The target is a PadR N-terminal domain-containing protein, from a family of transcription regulators: MVFQLGSALLDACVLATLNRGDAYGYVLTQTVKSVVEVSESTLYPVLRRLQKDGALTVYDEPFNGRNRRYYRLTDIGRERLARYVSEWETFQEGVDKLLLGGIGDDQE
The binder is a nanobody of 119 residues, and the design that serves as the first reference is: QVKLQESGGGLVQPGESLTLSCAVSVRLSQFSLAGWYRQAPGKQREMVASITSRGRTLYLDSVKGRFTVSRDNTKNTVKLQMNSLKPEDTAIYYCNADDGRYRNAEDYWGQGTQVTVSS

Folding the sequences together gives this model.
């Protein structure tokens, strides 16, 4: 991939995934990996930092005799997500203007 | 010089509805994010609803499905429709607008409007 993700965008992808519902750790990591080139060794520190920051919580639930770890977006995480989304819209608009030669996006 | 002015608060009974309105003294379209926060006595301020310049919304989990935020860039207003109000919704509600396009851009806040839902 030509474009490298910053840590803030990775945080945003995690929070956005959890905004759609609580997610089992495997599903969360696979969902993020489906849209960005990142390893699990990169993602798990992000999850730990977001948990430490209070942006998500974790809980375990029994499934087929084993525990699954679920991740849940908090209200603090939801507020952070709102700012990430607004900043992405601004960033996307600016980048599109430069990369795409100003095609149509300013007319909105 | 930017001013945000809330209106529409008041005393209501559980299950009733209120519409909060926030008049913005400059073009609302200059703000990348706008919305509503609330603060009850003894509690931290919390984001109730937010809406981006492109209309994407997020809600506090406890109000989702009951509250709707909207923005009208033509009238420079941000609104919060609050349905099925509960005593837990009692708080001072603040309009907020943020220009996230600049790193040092300042958040702007209204003075707040009281919403009281009788128990």

Numbering runs sequentially along each chain, so binder positions do not follow an antibody scheme. Every structure and every gain or loss described here comes from a computational model judging predicted interfaces, not from measurement.

The site is a helical surface with two characters. Target Leu81, Ala82 and Val85 offer a small greasy strip, while Asp75, Arg78, Glu79, Arg83, Glu87 and Glu89 surround it with charge. In the starting model, binder Leu33 sits against target Arg83 and Ser86, Leu58 covers Leu81 and Ala82, and Arg56 rests on Val85. Thr52 and Arg54 reach Glu89. Asp98 and Asp107 both form salt bridges with target Arg83, and framework Tyr37 hydrogen bonds to Glu79 and Arg83. Framework Leu60 and Asp61 extend the contact to Asp75 and Arg78.

The first candidate combines two swaps, Ser50 to Ile in CDR2 and Gly100 to Tyr in CDR3. In the reference, Ser50 only grazes target Ala82 and Gly100 only grazes Glu87. Introduced into this binder, the pair is a large predicted setback for binding, and the reference stays. The modelled interface is too uncertain to read new contacts from. Both swaps replace a small residue with a bulky one, so crowding is a plausible cause, though the pair cannot say which swap matters more.

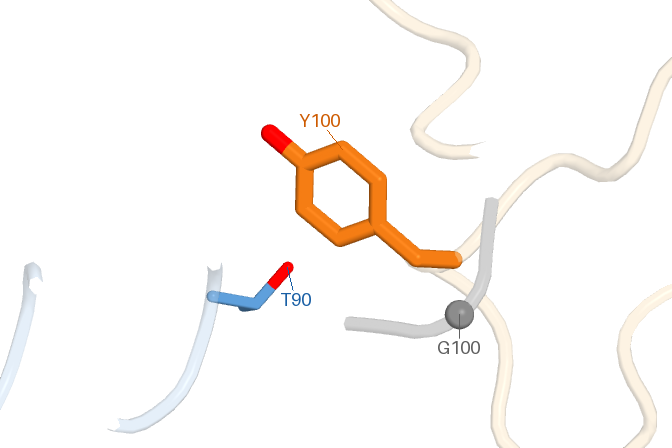
Close-up of Gly100 to Tyr near target Thr90, with the old residue in gray, the new side chain in orange and the target residue in blue. Here and below, any dashes link polar atoms that lie close in one sampled model; only those that persist from model to model count as bonds in the text.

The next candidate is Arg54 to Ser in CDR2. Arg54 hydrogen bonds to target Glu89 through its own backbone and lays its side chain against the same residue. Relative to the reference, Arg54 to Ser is predicted to bind much worse, so it is not carried forward. Ser54 still hydrogen bonds to Glu89, and binder Ser32 gains a hydrogen bond to Ser86, but Met47 loses Ala82 and Arg56 loses Val85. Serine is short and uncharged, so it likely gives an acidic neighbor less than arginine does.

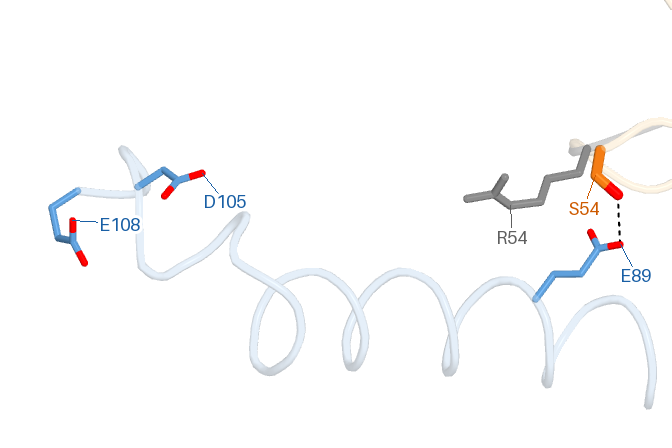
Close-up of Arg54 to Ser, with target Glu89, Asp105 and Glu108 drawn.

Two swaps come together next: Leu33 to Ser in CDR1 and Arg54 to Met in CDR2. Leu33 packs against target Arg83 and Ser86, and Arg54 holds its place at Glu89. Flag on this pair: possible affinity loss, and a large one by prediction. The reference stands. No reliable contacts can be read for either new residue. One swap removes greasy surface and the other removes a positive charge near Glu89; either could hurt, and the pair does not separate them.

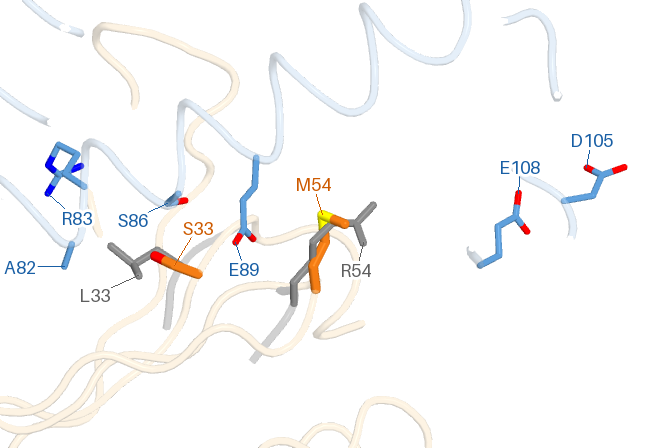
Close-up of Arg54 to Met and Leu33 to Ser, with target Ala82, Arg83, Ser86, Glu89, Asp105 and Glu108 drawn.

Arg56 to Phe, also in CDR2, is a single swap at the residue resting on target Val85. The log entry for this variant has the binder likely on par with the reference, as predicted, and the reference is kept. Phe56 still packs on Val85. Around it, Met47 trades Ala82 for Arg78, Ser53 gains a backbone hydrogen bond to Glu89, Arg54 gains a hydrogen bond to Gln92, and Asp107 loses its salt bridge with Arg83. An aromatic ring suits a greasy valine, and the mixed changes elsewhere may offset any benefit.

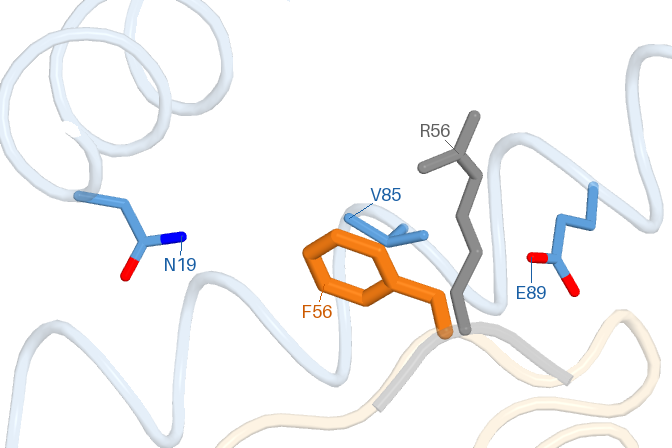
Close-up of Arg56 to Phe, with target Asn19, Val85 and Glu89 drawn.

Arg54 to Gly returns to the residue that meets target Glu89 through both backbone and side chain. Introduced into this binder, the swap is a predicted setback for binding, plain but not among the largest, and it is dropped. Gly54 keeps the backbone hydrogen bond to Glu89 but not the side-chain packing, while Met47 gains contact with Arg78. The loss is consistent with the arginine side chain contributing something that the backbone alone does not. Why glycine fares less badly than serine is not clear from the contacts.

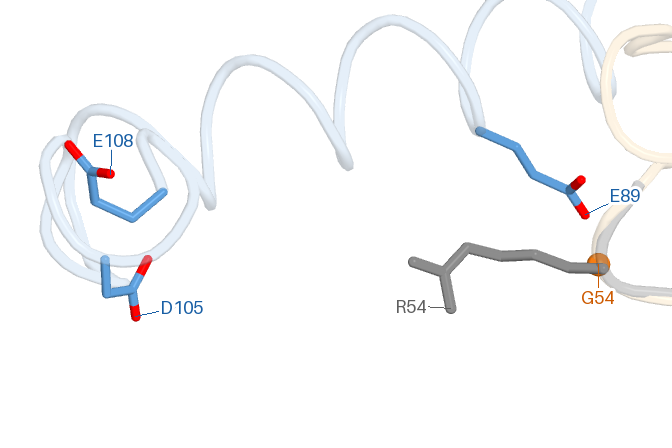
Close-up of Arg54 to Gly, with target Glu89, Asp105 and Glu108 drawn.

The next candidate pairs Leu33 to Asn with Arg101 to Glu. Leu33 touches target Arg83 and Ser86; Arg101, in CDR3, packs on Thr90. Relative to the reference, the pair is predicted to bind much worse, and the reference is unchanged. Asn33 keeps Ser86 but loses Arg83, Glu101 has no lasting contact, and Asp61 loses its backbone hydrogen bond to Asp75, though Met47 gains Arg78. Asparagine is more polar than leucine, and glutamate brings negative charge toward an acidic stretch of helix. Either may contribute, and the pair leaves their shares open.

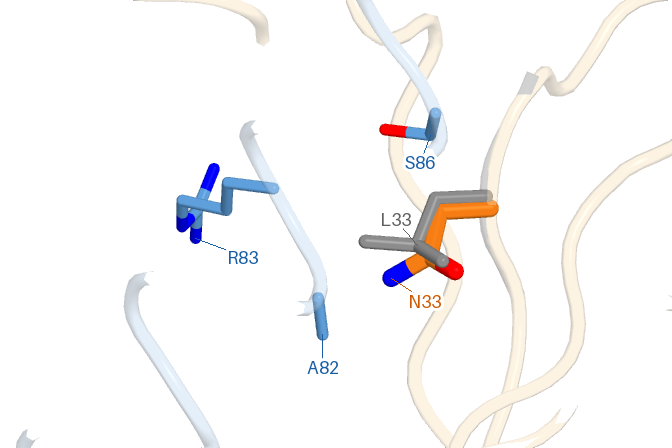
Close-up of Leu33 to Asn, with target Ala82, Arg83 and Ser86 drawn.

Asn96 to Asp changes a CDR3 residue that has no steady contact with the target. Flag on Asn96 to Asp: possible affinity loss, of plain size in the prediction, so the reference holds. Asp96 makes no steady contact either. The differences lie elsewhere: Asp61 loses both its backbone hydrogen bond to target Asp75 and its packing on Arg78, and Met47 gains Arg78. The swap adds a negative charge, but the contacts do not show how that would produce the loss.

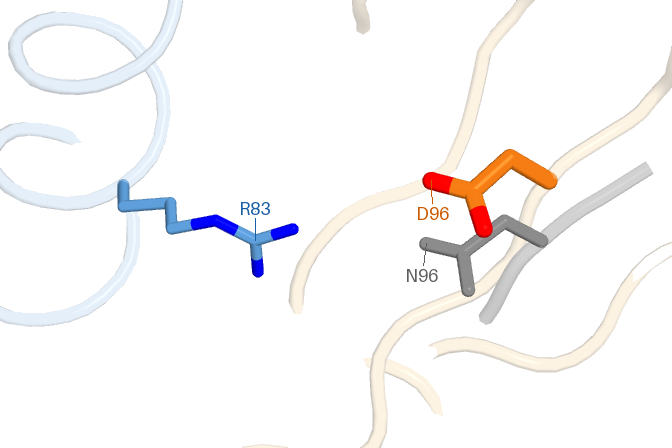
Close-up of Asn96 to Asp, with target Arg83 drawn.

Leu58 to Arg changes the CDR2 residue that covers target Leu81 and Ala82. The log entry reads: binder likely much looser than the reference, by prediction. Leu58 therefore stays. The model gives no trustworthy placement for Arg58, so its contacts are unknown. A likely reason is that a full positive charge is a poor replacement for a greasy side chain over leucine and alanine, particularly with target Arg78 close by.

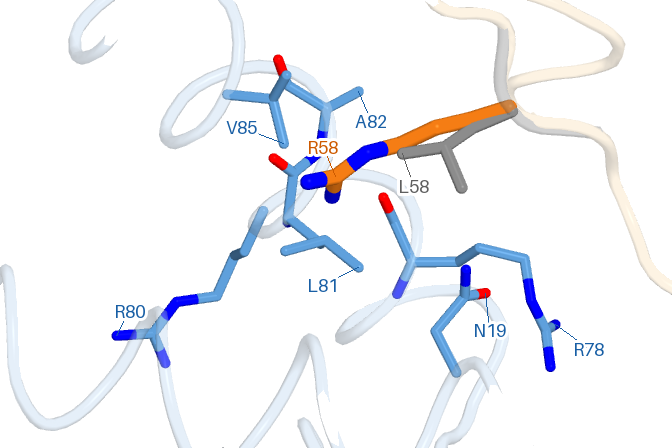
Close-up of Leu58 to Arg, laid onto the earlier design's pose, with target Asn19, Arg78, Arg80, Leu81, Ala82 and Val85 drawn.

Leu33 to Val is a conservative swap in CDR1, at the residue that packs on target Arg83 and Ser86. Introduced into this binder, it is a large predicted setback for binding, and the reference remains. The new interface is not modelled firmly enough to describe. Valine is greasy like leucine but shorter, so the loss hints that reach matters here as well as greasiness.

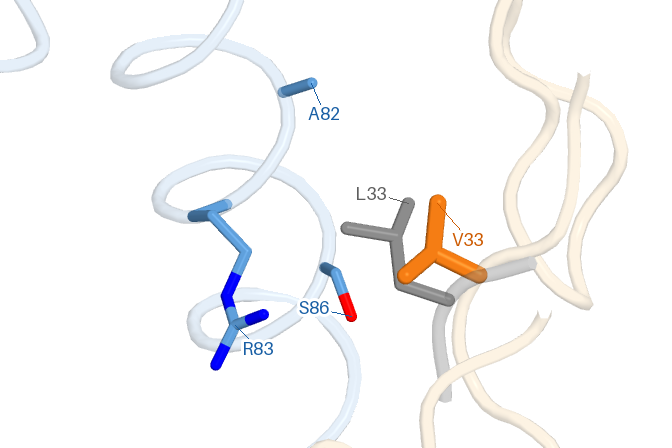
Close-up of Leu33 to Val, with target Ala82, Arg83 and Ser86 drawn.

Leu33 to Ile now comes with Arg101 to His. The old residues touch target Arg83 and Ser86 from position 33, and Thr90 from position 101. Relative to the reference, the pair is predicted to bind worse, by a plain margin, and is set aside. Ile33 packs on Ala82 and Ser86 instead of Arg83 and Ser86, His101 finds no steady contact, and Asp107 loses its salt bridge with Arg83. Isoleucine is as greasy as leucine but branches differently, which may fit this spot less well; the part played by His101 is unresolved here.

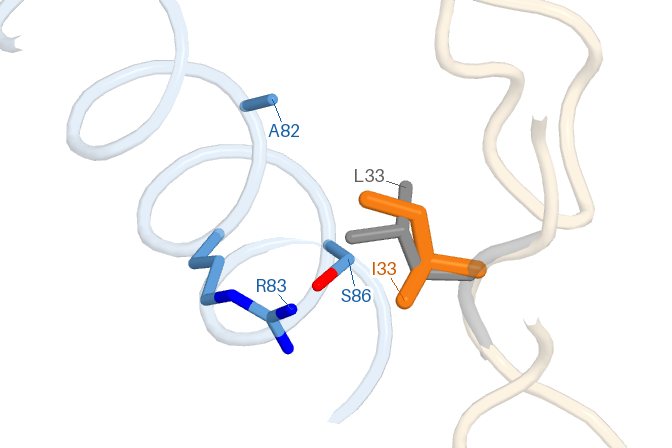
Close-up of Leu33 to Ile in the pair with Arg101 to His, with target Ala82, Arg83 and Ser86 drawn.

Leu33 to Ile is then tried alone, with Arg101 left in place. Flag on Leu33 to Ile: possible affinity loss, again plain in the prediction, so leucine is retained. Ile33 again packs on target Ala82 and Ser86 and not on Arg83, while Arg54 gains a hydrogen bond to Gln92. Because the single swap also scores as a loss, isoleucine is enough to cause one in the model without any change at 101. Its different branching remains the simplest suggestion.

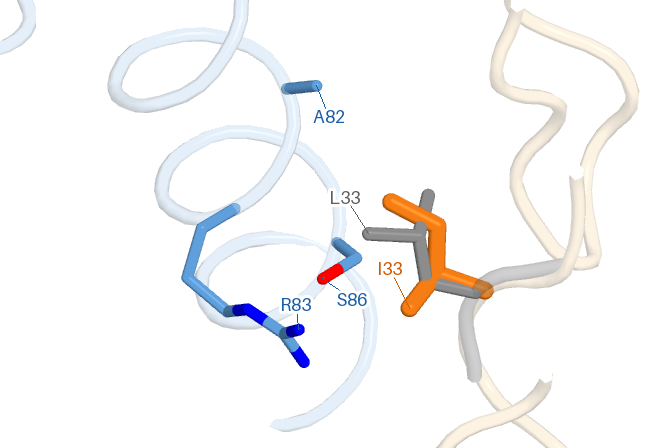
Close-up of Leu33 to Ile as a single swap, with target Ala82, Arg83 and Ser86 drawn.

Arg54 to Tyr puts an aromatic residue at the position that contacts target Glu89. The log entry reads: binder likely much looser than the reference, as modelled. Arg54 is kept. No dependable contacts emerge for Tyr54. Tyrosine is large and can hydrogen bond, but it lacks arginine's positive charge, which may be what the acidic surroundings reward.

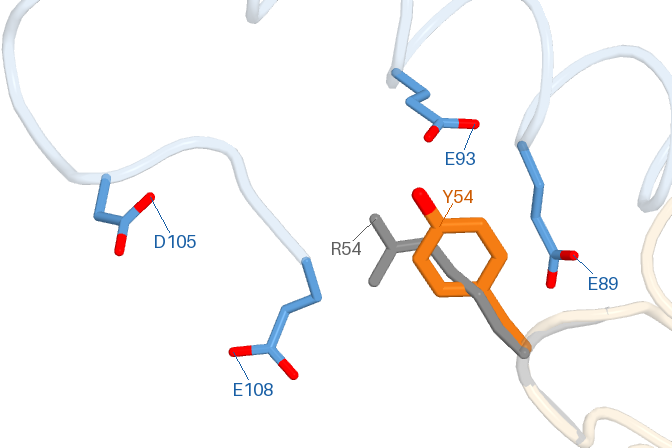
Close-up of Arg54 to Tyr, with target Glu89, Glu93, Asp105 and Glu108 drawn.

The same Arg54 to Tyr swap is now joined by Leu58 to Thr. Arg54 engages target Glu89, and Leu58 lies on Leu81 and Ala82. Introduced into this binder, the pair is a large predicted setback for binding, and the reference stays as it is. Neither new residue is placed with confidence. Tyr54 alone already brings a large predicted loss, so this candidate says little about Thr58, although a smaller, more polar side chain would be expected to cover the greasy strip less well.

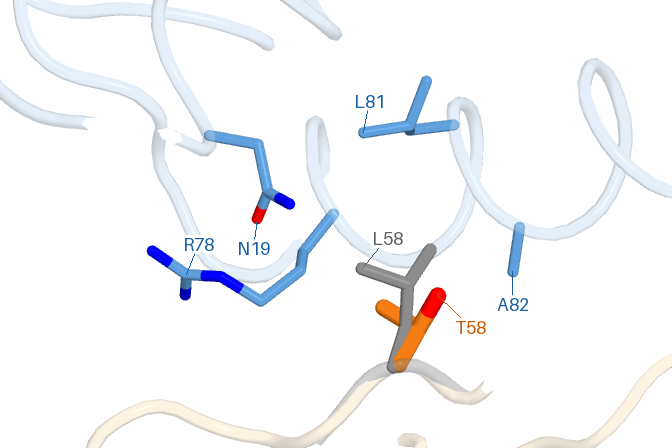
Close-up of Leu58 to Thr, laid onto the earlier design's pose, with target Asn19, Arg78, Leu81 and Ala82 drawn.

Asp98 to Tyr works in CDR3, where Asp98 forms a salt bridge with target Arg83. Relative to the reference, it is predicted to bind better, by a plain margin, and it becomes the new reference. Tyr98 packs on Arg83 and Glu87 and hydrogen bonds to Glu87. Ser32 gains packing and a hydrogen bond at Ser86, while Arg56 loses Val85 and Asp61 loses Arg78. The swap gives up a salt bridge but also removes a negative charge near Glu87, and the larger aromatic side chain can touch both target residues. That trade likely favors tyrosine.

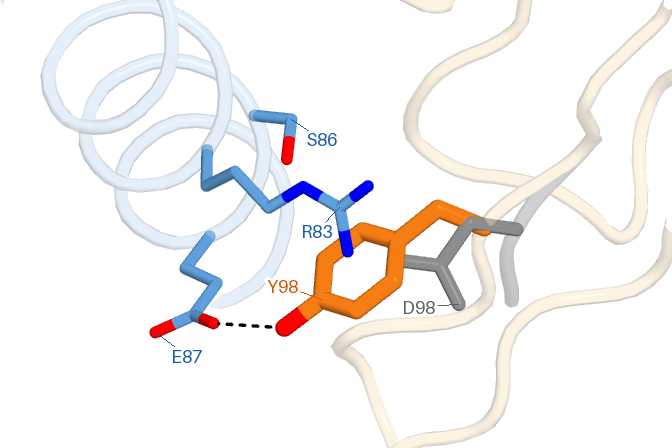
Close-up of Asp98 to Tyr, with target Arg83, Ser86 and Glu87 drawn.

With Tyr98 in place, Arg54 to His is next. Arg54 now hydrogen bonds to target Gln92 as well as meeting Glu89 through backbone and side chain. Flag on Arg54 to His: possible no-op for affinity, as predicted, so the reference is kept. His54 loses Gln92 but keeps the backbone hydrogen bond and packing at Glu89, and adds a side-chain hydrogen bond there. Histidine is polar and can carry positive charge, which may be why it is tolerated beside an acid.

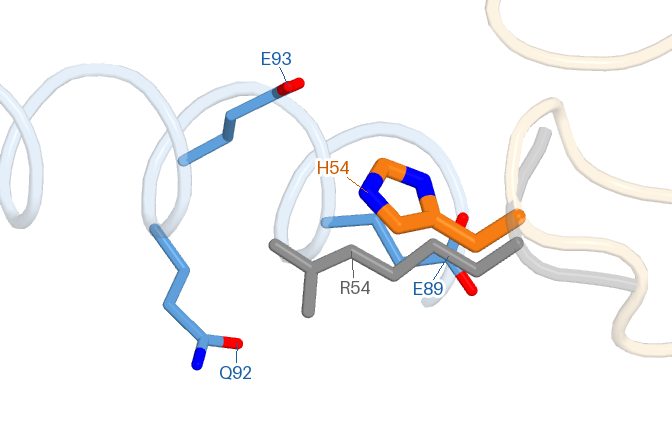
Close-up of Arg54 to His, with target Glu89, Gln92 and Glu93 drawn.

Arg54 to Lys starts from the same contacts with target Glu89 and Gln92. The log entry reads: binder likely on par with the reference, in the model's estimate. Arginine stays. Lys54 retains the backbone hydrogen bond and the packing at Glu89 but not the hydrogen bond to Gln92. Lysine keeps the positive charge, which probably preserves most of what matters, and the Gln92 contact looks dispensable.

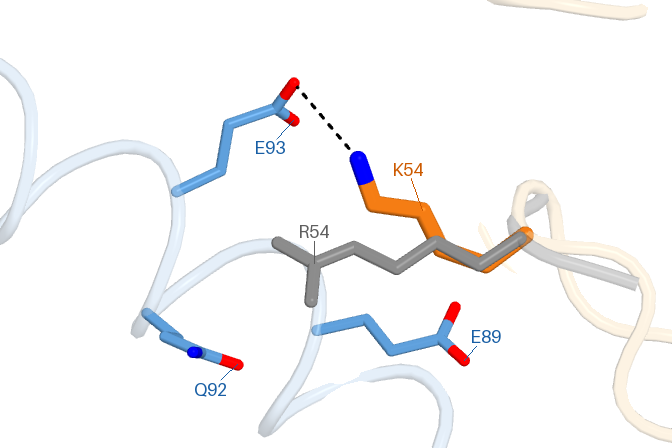
Close-up of Arg54 to Lys, with target Glu89, Gln92 and Glu93 drawn.

Leu58 to His is paired with Arg101 to Gln. In the current reference, Leu58 packs on target Arg78, Leu81 and Ala82, and Arg101 packs on Thr90. Introduced into this binder, the pair is a neutral change for predicted binding, and neither swap is adopted. His58 covers Leu81, Ala82 and Val85, while Gln101 has no steady contact. Asp61 gains Arg78, Met47 loses Ala82, and Glu46 no longer sits near the like-charged Asp75. Histidine's ring can still cover greasy surface, which may explain why it is tolerated, though a hidden offset between the two swaps is possible.

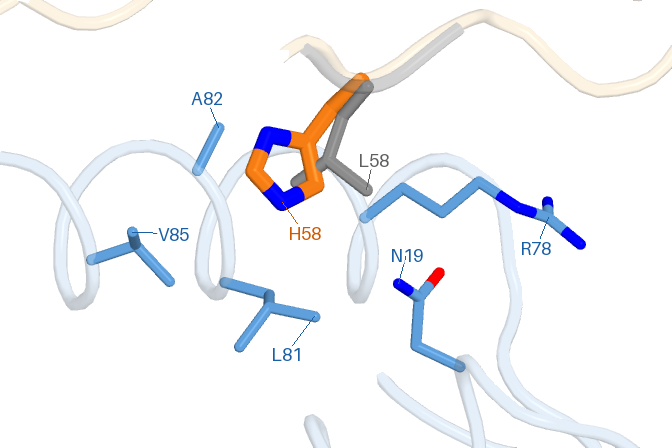
Close-up of Leu58 to His, with target Asn19, Arg78, Leu81, Ala82 and Val85 drawn.

The next pair is Arg54 to Glu with Tyr98 to Trp. Arg54 engages target Glu89 and Gln92; Tyr98 packs on Arg83 and Glu87 and hydrogen bonds to Glu87. Relative to the reference, the pair is predicted to bind much worse, so both old residues remain. The new contacts cannot be read reliably. Glu54 would set a negative charge beside target Glu89, a likely source of repulsion. Whether Trp98 is harmful in its own right stays unknown.

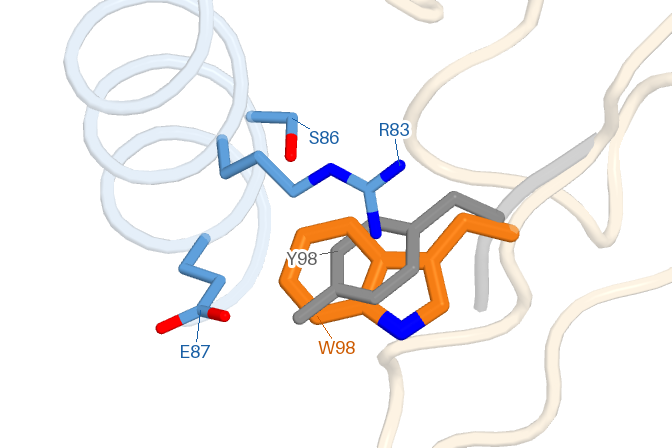
Close-up of Tyr98 to Trp, laid onto the earlier design's pose, with target Arg83, Ser86 and Glu87 drawn.

Ser53 to Arg is combined with Arg56 to Phe, both in CDR2. Ser53 only skims target Glu89, while Arg56 in the current reference forms a salt bridge with that same residue. Flag on this pair: possible affinity gain, plain in the prediction, and it becomes the reference. Arg53 makes a backbone hydrogen bond to Glu89 and a side-chain one to Thr90, and Phe56 packs on Val85. Thr52 also gains Val85 and Asp61 gains Arg78, while Met47 loses Ala82. The pair plausibly keeps positive charge near Glu89 while giving Val85 a greasy partner. Phe56 alone was predicted neutral in the earlier reference, which hints that Arg53 matters, but Arg53 is never tested alone.

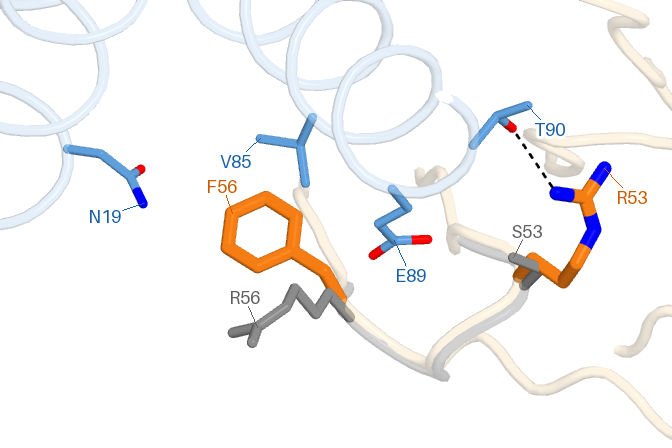
Close-up of Arg56 to Phe and Ser53 to Arg, with target Asn19, Val85, Glu89 and Thr90 drawn.

That last reference is the overall best design. It carries Ser53 to Arg, Arg56 to Phe and Asp98 to Tyr, and is predicted to bind far better than the starting design: QVKLQESGGGLVQPGESLTLSCAVSVRLSQFSLAGWYRQAPGKQREMVASITRRGFTLYLDSVKGRFTVSRDNTKNTVKLQMNSLKPEDTAIYYCNAYDGRYRNAEDYWGQGTQVTVSS

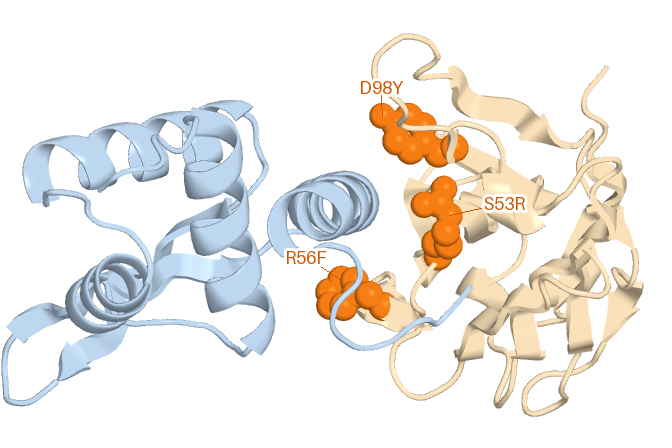
The whole final complex, with the target in pale blue, the binder in pale orange and the side chains that differ from the start as orange spheres.

Taken together, the predictions favor a binder that matches the two characters of this surface: greasy side chains over target Leu81, Ala82 and Val85, basic ones toward Glu89, and a tyrosine beside Glu87.

Position 33 favors leucine. Isoleucine alone costs a plain amount in the model and valine a large one, while the polar replacements appear only in pairs with large predicted losses. Position 58 also favors a side chain that can cover the greasy strip. Leucine does this, histidine seems tolerable in the pair where it appears, and arginine is best avoided. Position 56 accepts phenylalanine against Val85, with its clearest predicted benefit seen alongside Arg53.

At position 54, the predictions favor a basic side chain facing Glu89. Arginine, lysine and histidine come out about level, whereas glycine, serine and tyrosine all lose. Methionine and glutamate lose heavily too, but only in company with other swaps. Position 53 looks promising for arginine, with the caution that its predicted gain is shared with Phe56.

Position 98 favors tyrosine over aspartate, since it can reach both Arg83 and Glu87; tryptophan remains unresolved. Position 101 looks less demanding: histidine alongside Ile33 does about as poorly as Ile33 alone, and glutamine is part of a neutral pair. Bulk at 50 and 100 together is predicted to be costly, and Asn96 is better left alone even though it has no steady contact. The framework contacts of Tyr37, Leu60 and Asp61 recur in the best model but are never changed directly, so keeping them is the cautious course.